# Mutating a minibinder against an acyl-CoA thioesterase

The surface this binder covers is an exposed β-strand, with a neighbouring helix and loops, on an acyl-CoA thioesterase from Pseudomonadota. The 68-residue minibinder pairs its first strand with that target strand. All structures and binding effects described here are computed, not measured.

Target sequence: MSSQPLTTYVGVAHPWMCDTMGHMNVRHYAAMFDDASFQLLGHIAGLAAEGEKAWGWADVRSETEYKHETKAGTLITIRSRVVKLGRSSVAFEQVMSGTLDDVVHAVNRTVTVRFDLSARTAMALEPAARARAETLLQA

Starting binder: HDPNNQVLILETDLKTGDIIYTVKYKDQEATTTNIDDIQFAAAQDDDEEPGVIKIALVRKGDVWILLN

Folding the sequences together gives this model.
Amino acid sequence: MSSQPLTTYVGVAHPWMCDTMGHMNVRHYAAMFDDASFQLLGHIAGLAAEGEKAWGWADVRSETEYKHETKAGTLITIRSRVVKLGRSSVAFEQVMSGTLDDVVHAVNRTVTVRFDLSARTAMALEPAARARAETLLQA
Amino acid sequence: HDPNNQVLILETDLKTGDIIYTVKYKDQEATTTNIDDIQFAAAQDDDEEPGVIKIALVRKGDVWILLN
Repeated sequence: MSSQPLTTYVGVAHPWMCDTMGHMNVRHYAAMFDDASFQLLGHIAGLAAEGEKAWGWADVRSETEYKHETKAGTLITIRSRVVKLGRSSVAFEQVMSGTLDDVVHAVNRTVTVRFDLSARTAMALEPAARARAETLLQA
Repeated sequence: HDPNNQVLILETDLKTGDIIYTVKYKDQEATTTNIDDIQFAAAQDDDEEPGVIKIALVRKGDVWILLN
């Protein structure tokens, strides 16, 4: 039943991301999670061109728990998994860890909905997107 | 959740695009609709909990302010 989480971000806590104590600011955690979500949701949506279809994603809830400081120079990996699928929604979890020591630095849980940008309404996951999301489902 | 960890929650009304921000820390919780009330900061020296990452809300009306 379980599948491996998808690696959706690899990067470094650069010194310029950090304060004078050498710790990465929480805004960069948010930026890294956002980059990871783009990879996850891009994988789920596939090649649907935005210009041909006015479809996107609208986050309805995002929750981040900050568990551990991130020192300058730390190599970071984010892995993402789908937790639950609804008619229009994808609930996903993203875990940010130190690549070399597997210490968890932060966890993000987001619920997003497939969204018709021109109608400004939620829409059902298209069959191909649902199928791809199901391959990432870990309950 | 570990209550010693900070939690940031964003909730969006899909019809209006309005976002509600909630910060939780220990037994405290503060909510605002204005991103400018939320001060993102790296962890600072904290005699009680060195190295803990903090997100502080700036006072707005009766909104509780959580500072380093």

Each trial mutates the working design, the best binder so far, which is replaced only when a variant ranks above it.

## D2I

Binder loop residue D2 has a backbone hydrogen bond to target E65. Is binding enhanced by D2I?

Prediction: No, greatly diminished. The variant cannot be placed reliably on the target, so contacts offer no explanation.

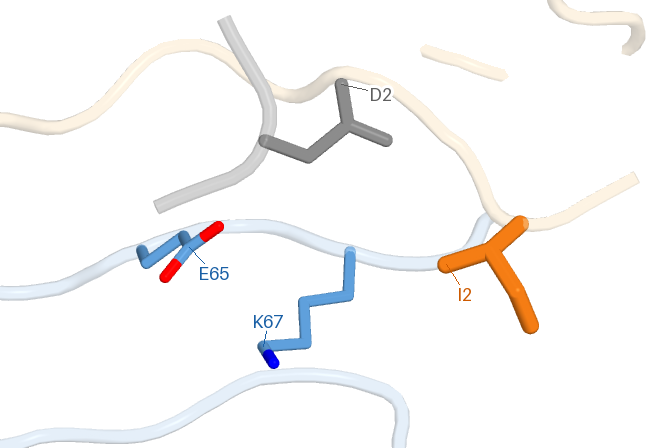
D2I laid onto the earlier pose, with the old side chain gray, the new one orange, and target E65 and K67 blue. In every panel, a dashed line is a polar contact in that particular model; the discussion ignores those that don't recur across predictions.

## T12V

T12, in the binder's first strand, pairs backbones with target V60. Where does T12V stand relative to the working design?

Prediction: Far behind. No dependable bound arrangement emerges. Valine resembles threonine in shape, so the missing hydroxyl may matter.

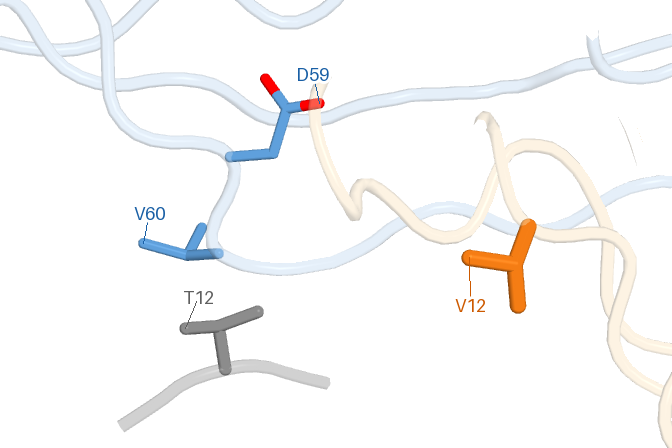
T12V laid onto the earlier pose, beside target D59 and V60.

## A43D

Binder loop residue A43 grazes target H23. Does A43D hold onto the target as well as before?

Prediction: Yes, about as well. The aspartate only brushes target M21 and H23, suggesting a peripheral position, though binder A42 loses contact with target D19.

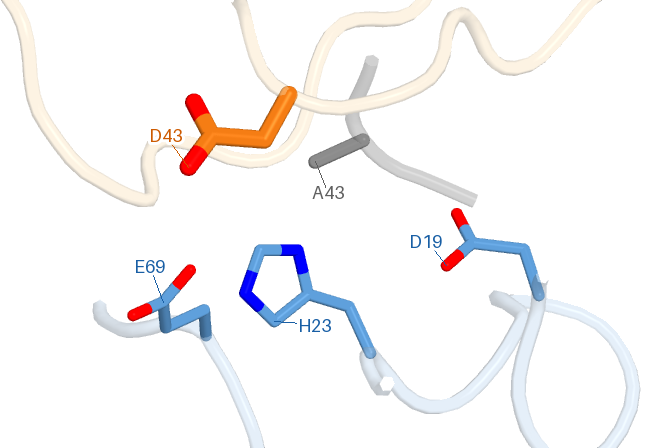
A43D with target D19, H23 and E69.

## L10K

L10, in the binder's first strand, pairs backbones with target S62. Does L10K enhance binding?

Prediction: Yes, greatly, and L10K joins the working design. The pairing persists while the binder shifts. Its L8 now rests against target Y66 and its I35 against target V26 and R27, while its N5 and V7 lose packing. Lysine may suit the acidic surface nearby, although no salt bridge appears.

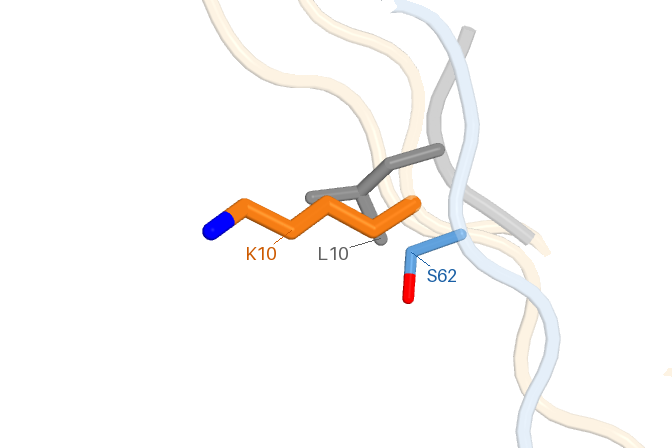
L10K with target S62.

## D2G

In the shifted pose, binder D2 only skims target E65. Where does D2G rank against the working design?

Prediction: About level. Glycine makes no lasting target contact, so the aspartate seems dispensable in this pose.

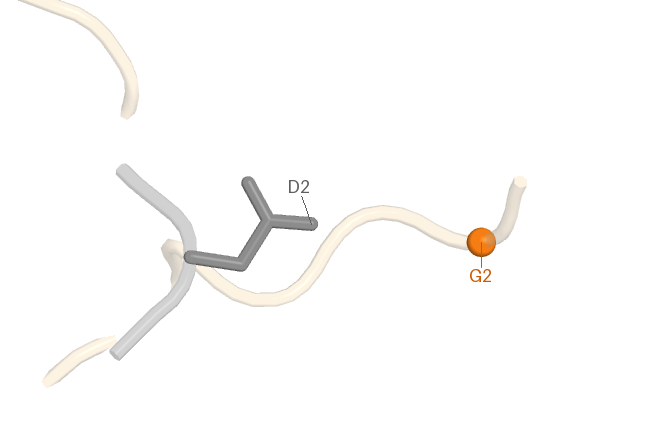
D2G, with the old binder laid onto the new pose and no target residue close enough to draw.

## H1S

H1, at the binder's tip, lightly touches target E63, E65 and R109. Does H1S hold on as well?

Prediction: Yes, about as well. Serine brushes target E65 and R109, and such glancing contacts probably contribute little.

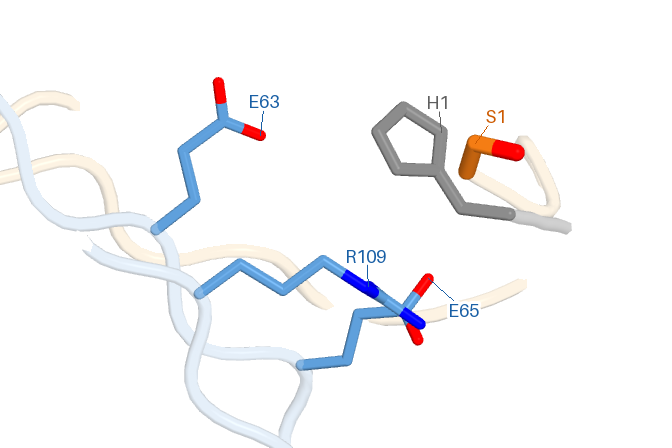
H1S with target E63, E65 and R109.

## F40L

F40, in the binder's fourth strand, lies against target V26 and Y66. Is binding enhanced by F40L?

Prediction: No, diminished. Leucine reaches the same partners and binder T12 regains its pairing with target V60, but binder A42 and P50 lose backbone hydrogen bonds to target E69 and H68. The larger aromatic ring may seat those binder loops better.

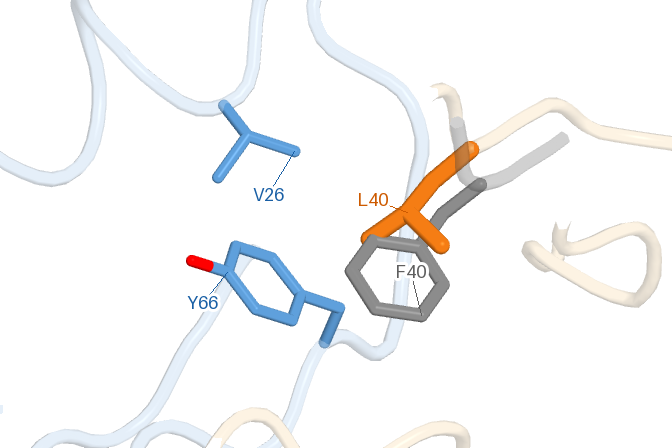
F40L with target V26 and Y66.

## I9E

I9, in the binder's first strand, rests on target R61 and E63. Where does I9E stand against the working design?

Prediction: Behind. Glutamate stops packing against target R61 and sits close to target E63, where the like charges probably repel.

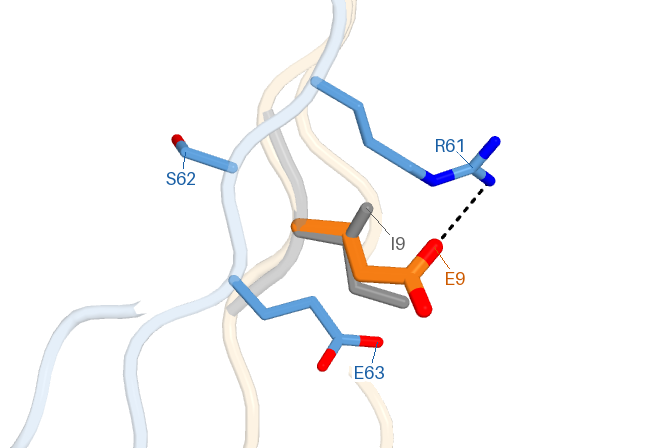
I9E with target R61, S62 and E63.

## K10R

Binder K10 pairs backbones with target S62. Does K10R hold the target as well as before?

Prediction: Yes, about as well, so lysine stays. Arginine keeps the pairing and forms salt bridges with target D34 and D59, while binder I38 settles against target V26. These additions bring no clear gain, suggesting that either long, positive side chain suffices.

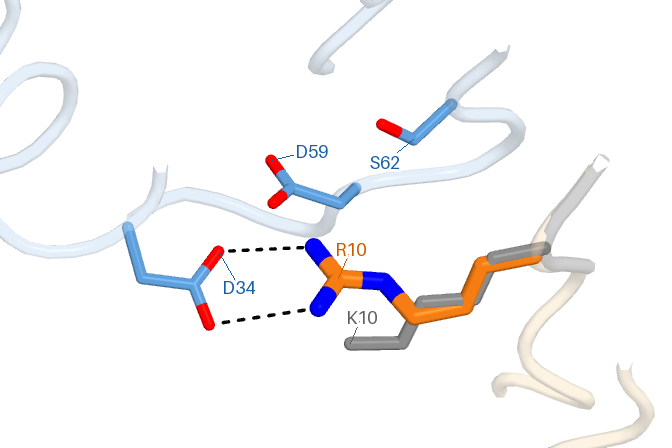
K10R with target D34, D59 and S62.

## I38N

I38, in the binder's fourth strand, just reaches target V26. Does I38N enhance binding?

Prediction: No, it greatly diminishes it. The binder's placement becomes uncertain. So light a contact hardly explains the loss, and isoleucine may instead support the binder's own fold.

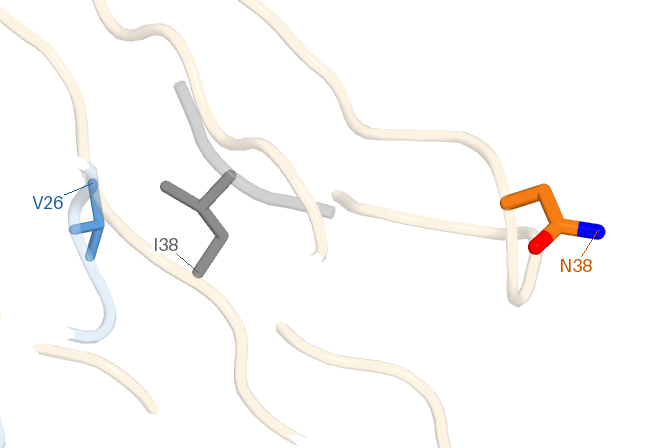
I38N laid onto the earlier pose, beside target V26.

## N34E

Binder loop residue N34 grazes target R27. How does N34E compare with the working design?

Prediction: Far behind. Despite its complementary charge, glutamate finds no stable contact with R27 or any other target residue. Binder N5 and V7 gain packing, while binder P50 loses its hydrogen bond to target H68. These changes leave the size of the drop unexplained.

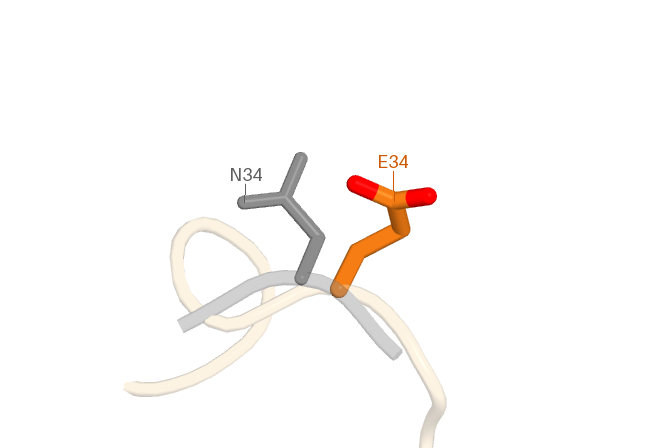
N34E, with the old binder laid onto the new pose and no target residue within drawing range.

## I35N

Binder loop residue I35 sits against V26 and R27 on the target helix. Does I35N hold on as well?

Prediction: No, far less well. Asparagine has no lasting target contact, binder D36 loses its salt bridge with target R27, and binder L8 and F40 no longer pack against target Y66. The nonpolar isoleucine probably anchors this whole patch.

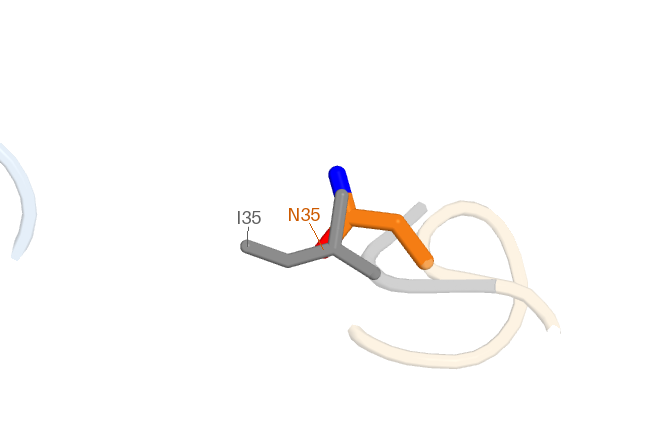
I35N, with the old binder laid onto the new pose and no target residue near enough to show.

## G51N

Binder loop residue G51 shares a backbone hydrogen bond with target E69. Is binding enhanced by G51N?

Prediction: No, essentially unaltered. Asparagine keeps that bond, adds hydrogen bonding to target E69 and leans on target H68. Binder P50 loses its bond to that histidine, perhaps offsetting the gains.

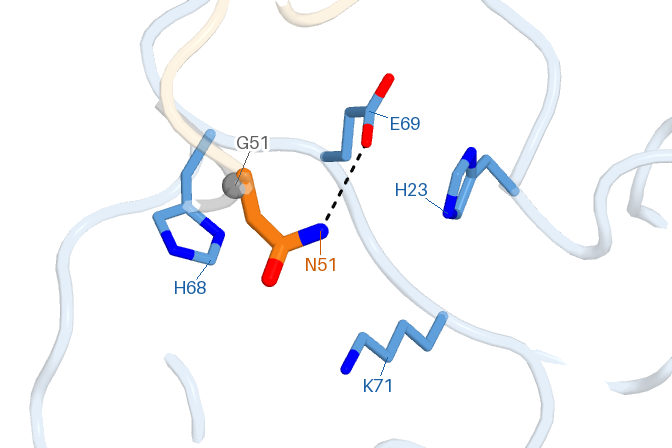
G51N with target H23, H68, E69 and K71.

## I53N

Binder loop residue I53 nestles against target Y66, K67, H68 and E69, pairing backbones with K67. Where does I53N stand relative to the working design?

Prediction: Far behind. Asparagine merely skims target E69, and binder A42 and P50 lose their hydrogen bonds to the same target loop. Nonpolar bulk here probably holds the loops together, and new packing by binder H1 and N5 does not compensate.

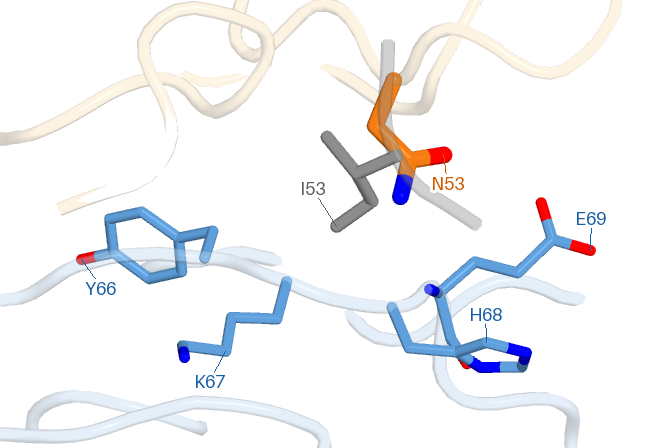
I53N with target Y66, K67, H68 and E69.

## K10S

Binder K10 meets target S62 through the backbone. Does K10S hold on as well as the working design?

Prediction: No, less well. Serine keeps the same bond, so direct contacts do not explain the drop. With lysine and arginine ranking above both serine and leucine, attraction to target D34 and D59 is a plausible reason.

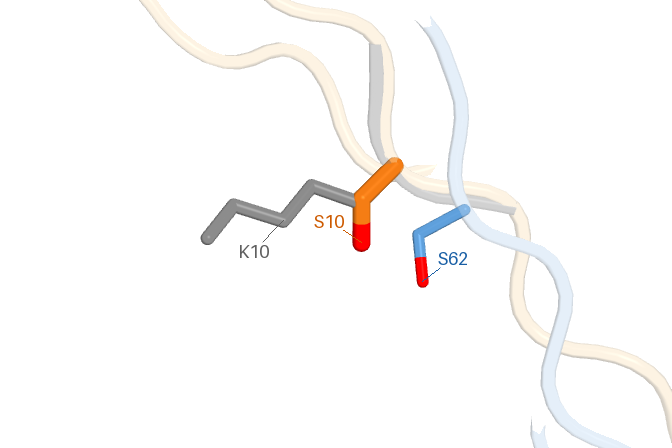
K10S with target S62.

## Q6V

Q6, just before the binder's first strand, pairs backbones with target Y66. Is binding enhanced by Q6V?

Prediction: Yes, enhanced, and Q6V joins the working design. The pairing remains, while binder N5 gains packing against target E65 and binder I38 against target V26. Being β-branched, valine may steady the extended backbone that strand pairing needs.

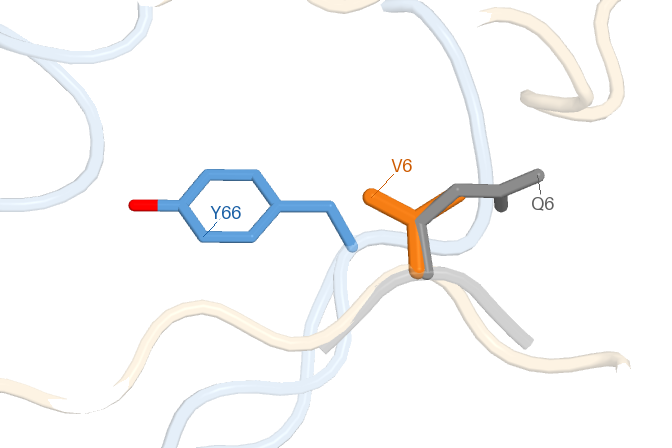
Q6V with target Y66.

## Which design ranks highest?

L10K/Q6V is the best overall, with a confidently modelled interface and predicted binding far better than that of the starting binder.

Final binder: HDPNNVVLIKETDLKTGDIIYTVKYKDQEATTTNIDDIQFAAAQDDDEEPGVIKIALVRKGDVWILLN

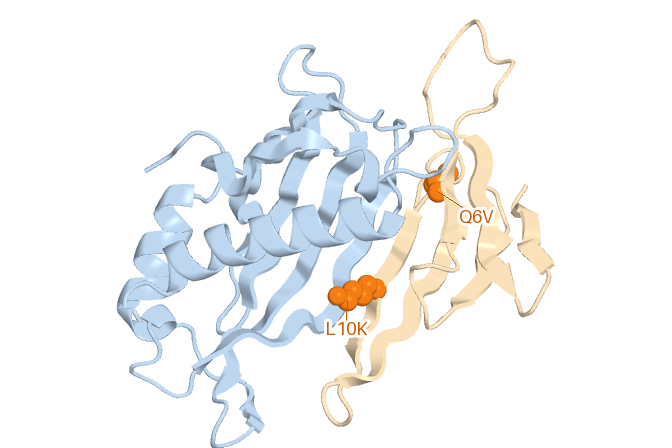
The final complex, with the target pale blue, the binder pale orange and the L10K/Q6V side chains as orange spheres.

## What does this target want from a binder?

The predictions favor an extended segment in which binder positions 6, 8 and 10 pair backbones with target Y66, T64 and S62. Along it, they prefer valine to glutamine at 6, isoleucine to glutamate at 9, and a long, positive side chain at 10. Binder N5 hydrogen-bonds to target E65, and binder E11 and D36 form salt bridges with target R61 and R27, though no trial mutates these positions.

Beside the strand, the predictions favor nonpolar bulk over target V26, Y66 and the loop that follows Y66: isoleucine at binder positions 35, 38 and 53, and phenylalanine over leucine at 40. Binder positions 1, 43 and 51 tolerate the mutations tried without benefiting, and extra polar contacts alone do not assure a predicted gain.

The predictions argue against asparagine in place of those isoleucines, a negative charge beside target E63, and the binder mutations D2I, T12V and N34E, whose large costs the contacts leave unexplained.